# An antibody Fv against a Deinococcus DUF7352 protein

The starting design was an antibody Fv that sat with its third heavy-chain loop against a largely nonpolar patch, ringed by charged residues, on a DUF7352 domain-containing protein from Deinococcus cavernae.

Target: MPHILTEHPLNLDEPTQLRLPSGARVVNITVQHKNGAQTPILVVRSDRQERRSSVPRTFILVTPGQDVPEAAKYLGLLSAPWLHRHVLEVM

Starting design: VH: EVQLLESGGGLVQPGGSLRLSCAASGFTFGDYAMNWVRQAPGKGLEWVSSISSQSDTTYYADSLKGRFTISRDNSKNTLYLQMNSLRAEDTAVYYCARKANFGFDIWGQGTLVTVSS VL: QSVLTQPPSASGTPGQRVTISCTGTSSLAEDMDFVSWYQQLPGTAPKLLIYGVKFRPSGVPNRFSGSKSGTSASLAISGLRSEDFADYYCGTYDSSKNKNVFGGGTRLEIK

Predicted structure:
């Protein structure tokens, strides 16, 4: 089954809800540097043929000391010159 | 301990101006979007304005019609609201509020602005 | 008019359970997944009770709970106490307009 990578901007200060194919997997978090701006990016691997469903998935960026939901999954740290945020998926 | 403390409220005539300040302590101020929320006497909460954690983006309630300006100085841990062309309907308690993704998790005590002849 | 609709009042007796609704317009359907609830005691600033529909901040008693069905969110208060007399507001982020919004508030009266 062929797979595809897709890139999705994340909100810095607000939750991001993405509609992703069923079974989509977060494979990376990164920062896109374009035109002097730094944009948090979620990289998702999905099955190209999984078009029959689109499920909502919620992501947040936090710093140490912020409350996080008990059902959150840690995805990693974004660290760039002007950006330092931990990325979580809220289940 | 995390605190927000508003100041600068008072009595002002219609058409006048005021600048509100909100002093933040106990947290890394530059990590959070900051907001002003107001409440007219006996009425509900009304969101006024927000400024992003990086100070690069501002939003305002439509009812303000460009009369208010939100700003922040992260080196001083301070949020500001410049209010111009004040009207009687701007009479309210003005709260400073910290946004933590889903909601306003920290609020100040508020400062009263009264616009009256 | 607010895009979040709450009943203006609710009432109950001590020990009972009460629910307060918050209904968004269709444009807010997905934003209702981010609803927060605030308690405002007389003469005080609002306090966050519930965020992200159902999560409680540290220090909020578990008799407060939240849920959502469709475009309608609910705050439930079980084991009502006299200190629960307050105004309750829902709020969310209207992502299509980049604005925070509040419901009109519900005054809870304890009999």
């Amino acid at each position: 089954m062929p797979h595809i990578l897709t890139e999705h901007p994340l909100n810095l200060d607000e939750p991001t809800q993405l509609r992703l194919p069923s079974g989509a997997r977060v494979v990376n978090i990164t920062v896109q540097h374009k035109n002097g701006a730094q944009t948090p990016i979620l990289v998702v691997r999905s099955d190209r043929q999984e078009r029959r469903s689109s499920v909502p998935r919620t992501f947040i960026l936090v710093t140490p000391g912020q409350d996080v939901p008990e059902a959150a999954k840690y995805l990693g740290l974004l660290s760039a010159p002007w950006l330092h945020r931990h990325v979580l998926e809220v289940m | 301990e995390v605190q927000l403390l508003e100041s600068g409220g008072g009595l002002v005539q219609p058409g006048g101006s005021l600048r509100l300040s909100c002093a933040a302590s106990g947290f890394t101020f530059g990590d959070y979007a900051m907001n002003w929320v107001r409440q007219a006497p006996g009425k509900g909460l009304e969101w006024v304005s927000s400024i992003s954690s990086q100070s690069d983006t501002t939003y305002y309630a439509d009812s303000l019609k460009g009369r208010f300006t939100i700003s922040r100085d992260n080196s001083k841990n301070t949020l500001y609201l410049q209010m111009n062309s004040l009207r009687a309907e701007d009479t309210a308690v003005y709260y400073c509020a910290r946004k933590a993704n889903f909601g306003f998790d920290i609020w100040g005590q508020g400062t009263l602005v009264t616009v009256s002849s | 008019q607010s895009v979040l609709t709450q009943p203006p009042s609710a009432s109950g007796t001590p020990g009972q359970r009460v629910t307060i609704s918050c209904t968004g317009t269709s444009s807010l359907a997905e934003d209702m997944d981010f609803v927060s609830w605030y308690q405002q005691l007389p003469g005080t600033a609002p306090k966050l009770l519930i965020y992200g529909v159902k999560f409680r901040p540290s220090g909020v008693p578990n008799r407060f709970s939240g849920s959502k069905s469709g475009t309608s969110a609910s705050l439930a208060i079980s084991g009502l106490r006299s200190e629960d007399f307050a105004d309750y507001y829902c709020g969310t982020y209207d992502s299509s307009k980049n604005k925070n919004v509040f419901g009109g508030g519900t005054r809870l009266e304890i009999k």

HC and LC mark the binder's heavy and light chains, each numbered sequentially; unmarked residues belong to the target. At the centre, HC Asn101 and HC Phe102 shared Pro15 and Ile60. Around them, HC Lys99 paired with Glu14, HC Asp31 paired with Arg85, and HC Ser53 hydrogen-bonded to Asp13 and Arg85. Light-chain aromatics lay against Glu14, Pro15 and Pro69.

All structures were computed, and each change in binding is a prediction model's assessment of the interface, not a measurement.

## Trial 1: HC Asp31→Asn + LC Tyr93→Phe

This pair ranked worse than the starting design. In CDR-H1, HC Asn31 still touched Thr63, but the salt bridge to Arg85 became a neutral hydrogen bond. LC Phe93 met Glu14 as the tyrosine had. The missing charge is a plausible cause, though neither mutation was tested alone.

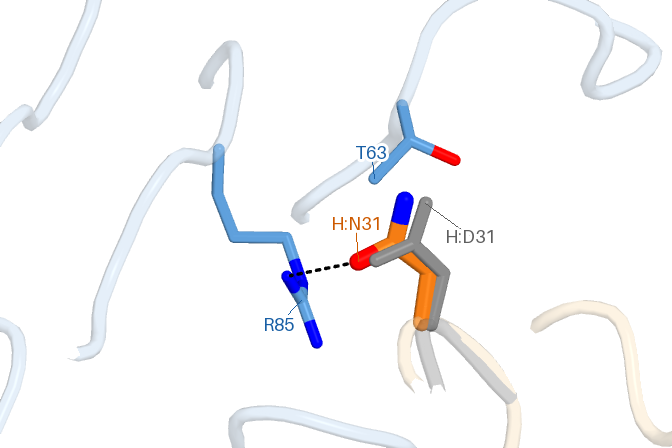
HC Asp31→Asn beside Thr63 and Arg85, with the old side chain gray, the new one orange and target residues blue. Throughout, dashed lines are the polar contacts of just the one model drawn; a bond that most other predictions lack is treated as absent in the text.

## Trial 2: HC Ser53→Gly

Predicted binding was weaker. The CDR-H2 serine had hydrogen-bonded to both Asp13 and Arg85, whereas glycine made no lasting contact. New contacts from HC Tyr32 to Thr63 and HC Gln54 to Trp82 evidently did not make up for that small polar anchor.

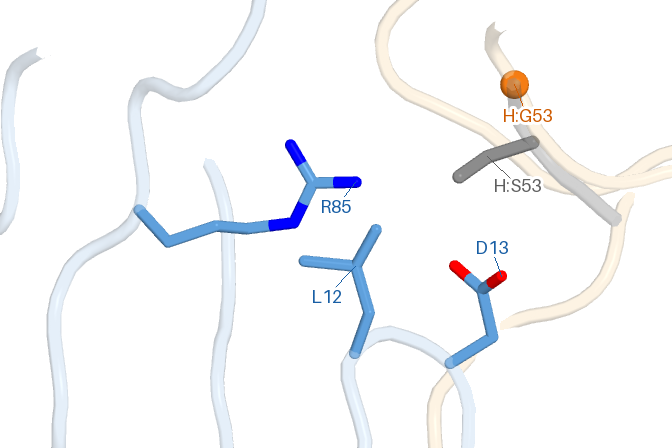
HC Ser53→Gly near Leu12, Asp13 and Arg85.

## Trial 3: HC Ser52→Gly + HC Lys99→Gly

The model found this variant far less likely to bind and could not place it reliably. HC Ser52 had only grazed Asp13, so losing the salt bridge from HC Lys99 to Glu14 is the stronger suspect. Two glycines may also have loosened the loops.

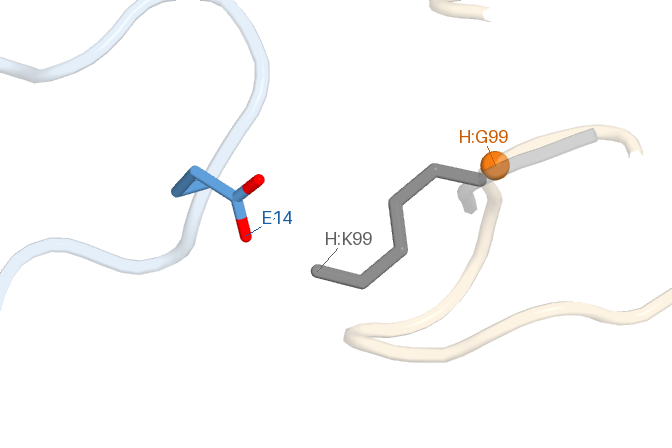
HC Lys99→Gly near Glu14, laid onto the earlier design's pose.

## Trial 4: HC Ser53→Gly + LC Phe55→Ile

This combination ranked far worse, with no dependable binding mode. The drop exceeded that for HC Ser53→Gly alone, suggesting a further cost in CDR-L2, where isoleucine replaced a ring that had covered Pro69 and Val90.

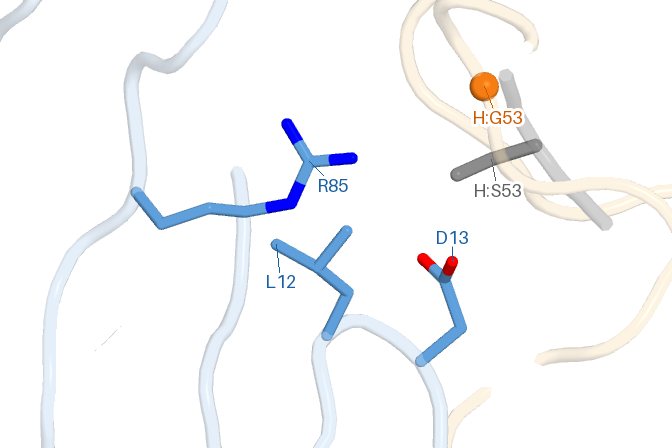
HC Ser53→Gly with Leu12, Asp13 and Arg85.

## Trial 5: HC Gly30→Asn + HC Ser53→Val

Predicted binding fell sharply, and the pose became uncertain. Valine lacks the hydroxyl that suited HC Ser53 to its place between Asp13 and Arg85. HC Gly30 had only brushed Arg85, but adding a side chain there may also have hurt.

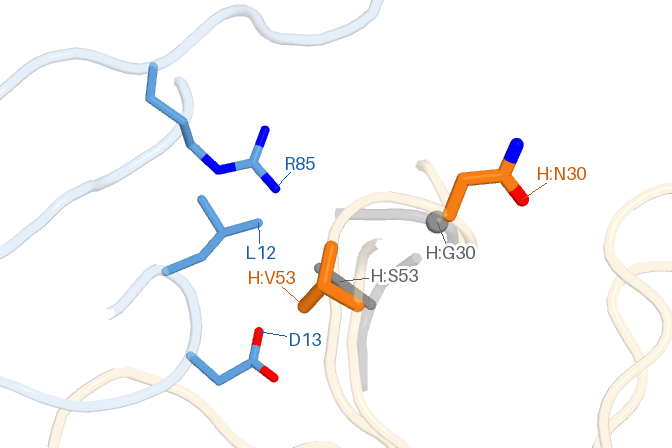
HC Ser53→Val and HC Gly30→Asn near Leu12, Asp13 and Arg85.

## Trial 6: HC Lys99→Glu + LC Phe34→Leu

The pair ranked far below the running best, without a trustworthy pose. Reversing the charge that faced Glu14 would be expected to turn attraction into repulsion. Leucine also removed a CDR-L1 ring from Pro15, Gln17 and Thr58, so the blame cannot be divided.

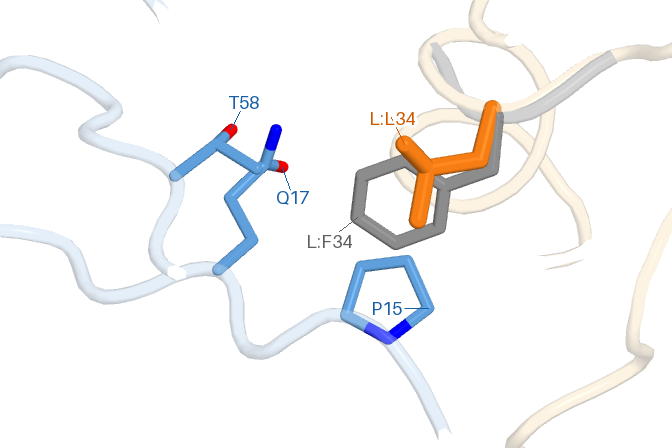
LC Phe34→Leu near Pro15, Gln17 and Thr58, laid onto the earlier design's pose.

## Trial 7: HC Gln54→Gly

The ranking hardly moved, and the mutation was not kept. The glutamine's contact with Leu12 disappeared, while HC Ala100 took over from HC Tyr32 against Gln66 and that tyrosine bonded to Thr63. The glutamine seems to have contributed little that its neighbours could not replace.

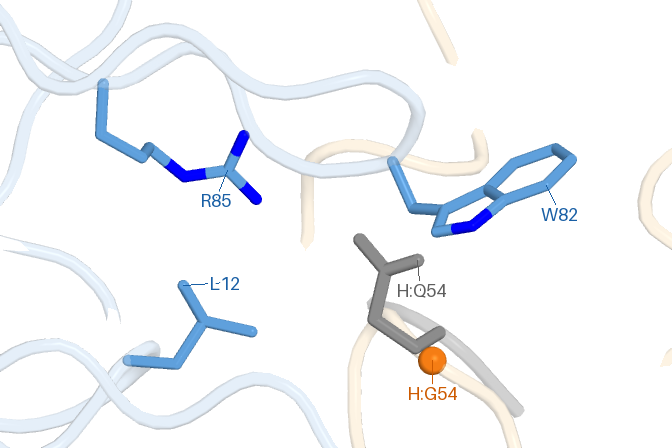
HC Gln54→Gly near Leu12, Trp82 and Arg85.

## Trial 8: HC Asn101→Asp

This single mutation made binding far less likely, by the model, and left no reliable pose. The asparagine had lain on Pro15 and Ile60 and hydrogen-bonded to the Leu61 backbone. Aspartate is nearly the same shape, so the probable trouble was burying a negative charge, with no side-chain hydrogen to donate.

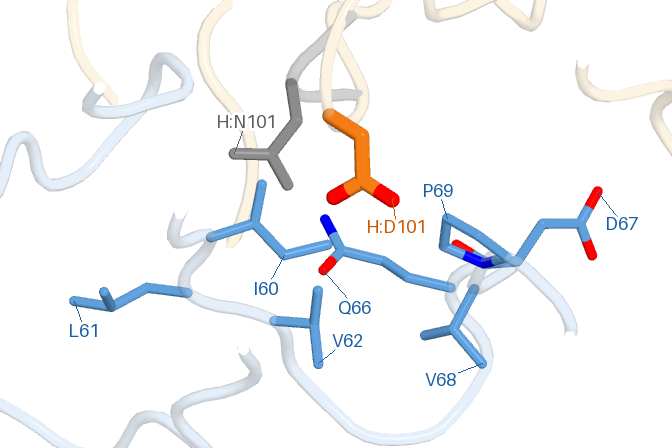
HC Asn101→Asp near Ile60, Leu61, Val62 and Gln66, laid onto the earlier design's pose.

## Trial 9: HC Phe29→Val

Predicted binding was stronger, and this became the running best. Neither residue made steady contact with the target, but nearby HC Tyr32 gained a hydrogen bond to Thr63. The smaller side chain may have let CDR-H1 settle differently, although that bond had also appeared in variants that did not improve.

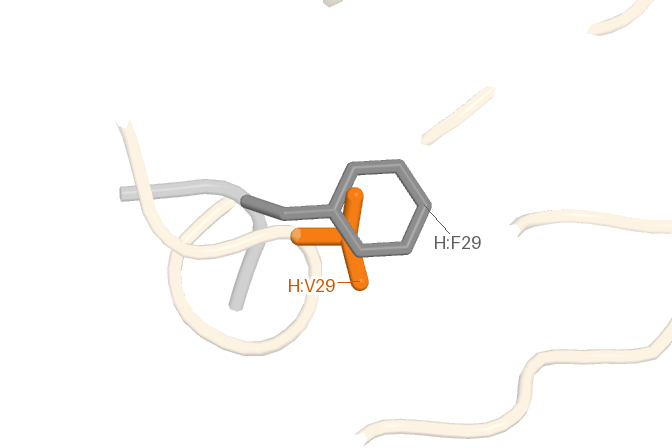
HC Phe29→Val, with no target residue close enough to draw.

## Trial 10: HC Phe102→Ala + LC Tyr51→Arg

Against the new running best, this ranked far worse and could not be placed with confidence. HC Phe102 had spanned Pro15, Thr58, Ile60 and Val90, a surface alanine is too small to cover. In the framework, a charged side chain also replaced the ring on Pro69.

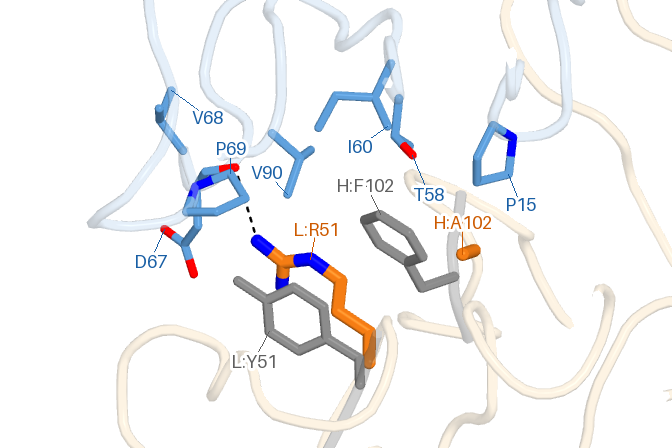
HC Phe102→Ala and LC Tyr51→Arg near Pro15, Thr58, Ile60, Pro69 and Val90.

## Trial 11: HC Asn101→Tyr + LC Phe34→Met

The result was weaker predicted binding. HC Tyr101 kept the Leu61 backbone bond and reached Asp13, Val62 and Gln66, but left Ile60. LC Met34 held Pro15 and Gln17 while losing Thr58. The tyrosine's wider reach did not give the pair a better fit.

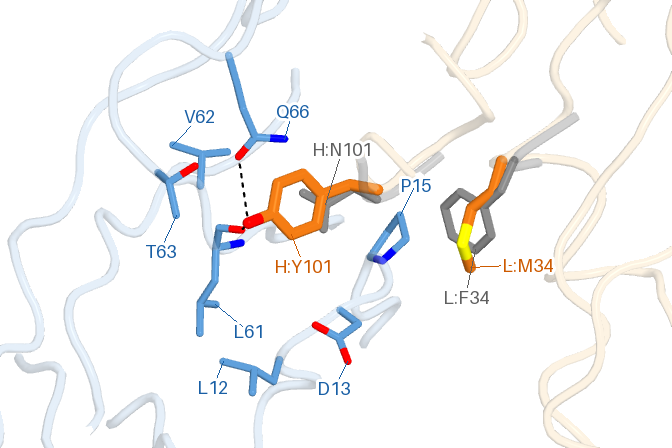
HC Asn101→Tyr and LC Phe34→Met with Asp13, Pro15, Leu61, Val62 and Gln66.

## Trial 12: LC Tyr51→Thr + LC Pro57→Val

These mutations ranked worse. The short threonine no longer reached Pro69, and HC Phe102 lost Val90, while LC Val57 skimmed Asp67 just as the proline had. The ring at LC position 51 may therefore also help support the central packing.

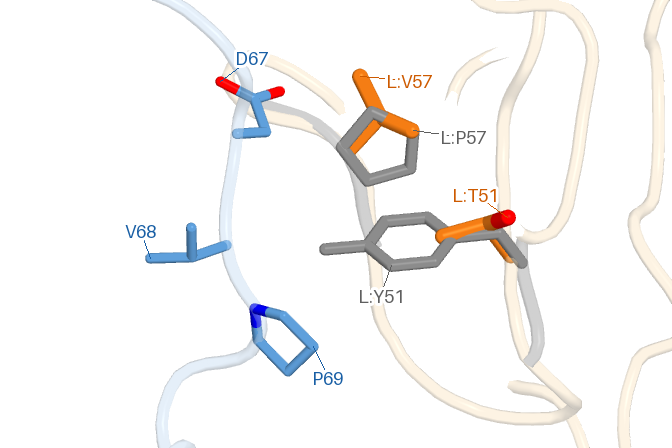
LC Tyr51→Thr and LC Pro57→Val near Asp67, Val68 and Pro69.

## Trial 13: LC Asp33→Asn

Predicted binding was essentially unchanged, so the aspartate stayed. Asparagine preserved the hydrogen bond to Gln17, and LC Tyr51 picked up Asp67. With a neutral partner, this CDR-L1 position apparently had no need of a charge.

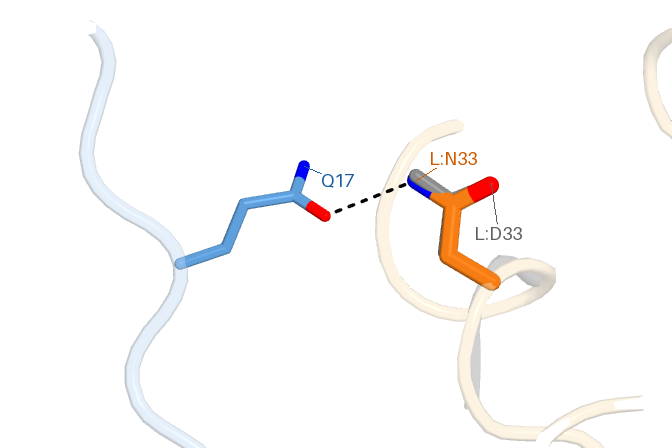
LC Asp33→Asn beside Gln17.

## Trial 14: HC Phe102→Val + LC Phe55→Ile

By the model, this variant was much less likely to bind. HC Val102 retained only Pro15 and LC Ile55 only Pro69, so both let go of Val90. HC Asn101 lost its packing and LC Asp33 its bond to Gln17, despite a new bond there from LC Glu30. Smaller branched side chains seemed unable to fill in for the rings.

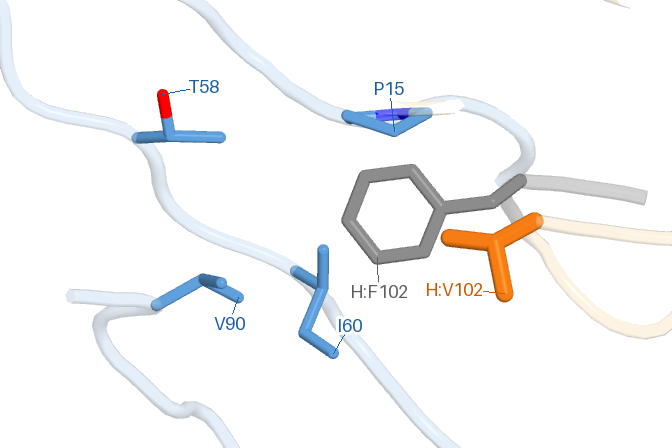
HC Phe102→Val near Pro15, Thr58, Ile60 and Val90.

## Trial 15: HC Asp31→Tyr + LC Pro57→Asn

The ranking dropped steeply. HC Tyr31 kept the backbone bond to Arg85 but came off Thr63, and HC Asn101 lost both Pro15 and its Leu61 bond. LC Asn57 remained marginal to Asp67. The bulky tyrosine may have shifted the heavy-chain loops, though it was not tested separately.

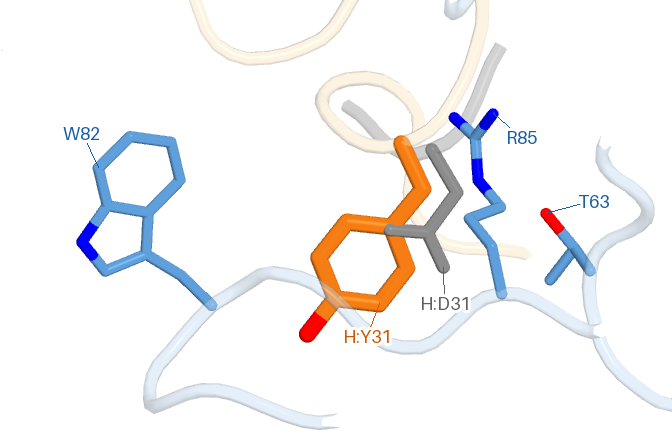
HC Asp31→Tyr near Thr63, Trp82 and Arg85.

## Trial 16: HC Tyr32→Phe + LC Tyr51→Phe

Removing both hydroxyls left predicted binding about level, and the pair was not kept. HC Phe32 lost the Thr63 bond but stayed on Gln66. LC Phe51 spread from Pro69 to Asp67 and Val68, and LC Ser58 bonded to Asp67. Either the rings mattered most, or gains offset the loss.

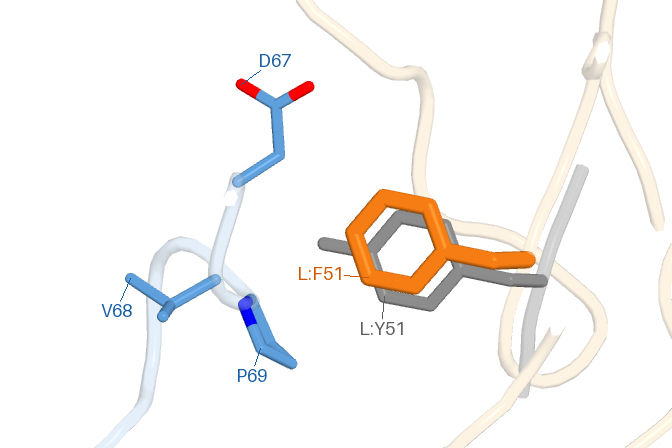
LC Tyr51→Phe beside Asp67, Val68 and Pro69.

## Trial 17: LC Asp31→Ser + LC Pro57→Arg

This variant ranked better and became the running best. The contacts do not explain why: LC Ser31, like the aspartate, made no steady contact, LC Arg57 only grazed Asp67, and LC Phe34 lost Thr58. Both mutations made the binder more positive, which might suit the acidic residues on this face.

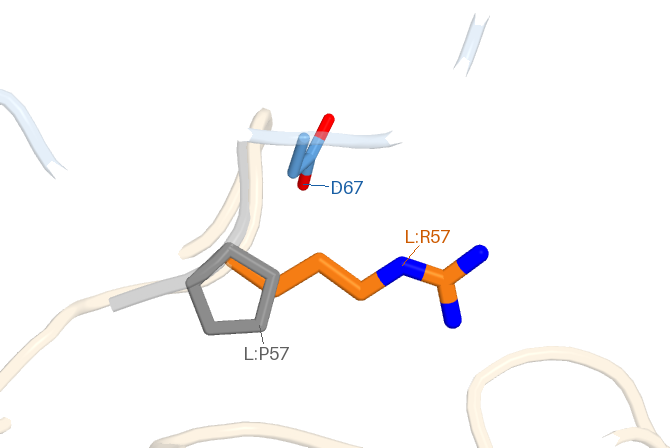
LC Pro57→Arg near Asp67.

## Trial 18: HC Ser52→Lys + HC Gln54→Ile

Predicted binding strengthened, and both mutations were kept. Where serine had only brushed Asp13, HC Lys52 lay against it and formed a second salt bridge to Glu14. HC Ile54 offered Leu12 a nonpolar partner, giving up a bond the glutamine had by then made to the Trp82 backbone. Both changes make chemical sense, but their shares are unknown.

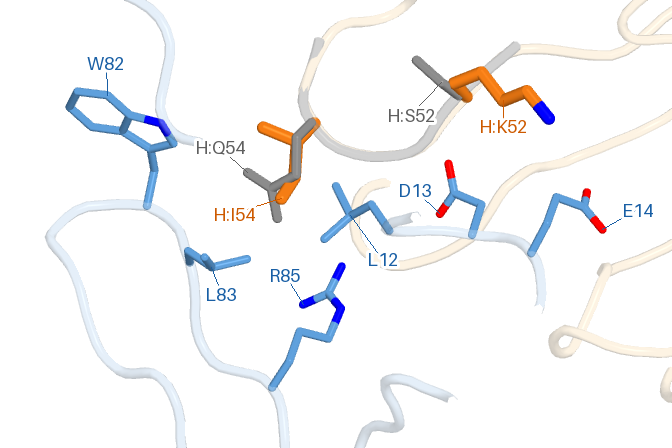
HC Gln54→Ile and HC Ser52→Lys with Leu12, Asp13, Glu14 and Trp82.

## The final design and what the target wants

The best design came from trial 18 and ranked far better than the start, with a confidently modelled interface. It carried HC Phe29→Val + HC Ser52→Lys + HC Gln54→Ile + LC Asp31→Ser + LC Pro57→Arg.

Final design: VH: EVQLLESGGGLVQPGGSLRLSCAASGFTVGDYAMNWVRQAPGKGLEWVSSIKSISDTTYYADSLKGRFTISRDNSKNTLYLQMNSLRAEDTAVYYCARKANFGFDIWGQGTLVTVSS VL: QSVLTQPPSASGTPGQRVTISCTGTSSLAESMDFVSWYQQLPGTAPKLLIYGVKFRRSGVPNRFSGSKSGTSASLAISGLRSEDFADYYCGTYDSSKNKNVFGGGTRLEIK

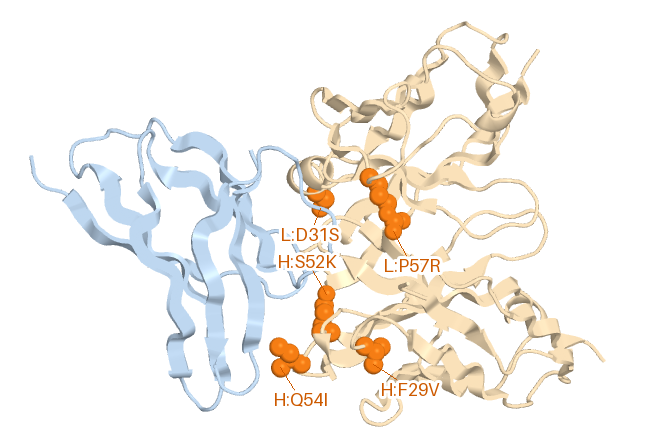
The final complex, target pale blue and binder pale orange, with side chains that differ from the start as orange spheres.

The predictions favor an aromatic core: HC Phe102 across Pro15, Thr58, Ile60 and Val90, flanked by LC Phe34 on Pro15 and by rings at LC positions 51 and 55 on Pro69. Beside it, they favor the neutral amide of HC Asn101 at the Leu61 backbone.

At the Asp13–Glu14 loop, they favor lysines at HC positions 52 and 99 and the small hydroxyl of HC Ser53. Aspartate fared best at HC position 31, near Arg85, while HC position 54 and LC position 33 were more forgiving. Away from the main contacts, valine at HC position 29 helped in the model.

The changes to avoid are a negative charge at HC position 101 and removal of the HC Ser53 hydroxyl. On evidence from paired mutations, the predictions also weigh against shrinking the core rings or giving up the positive charge of HC Lys99.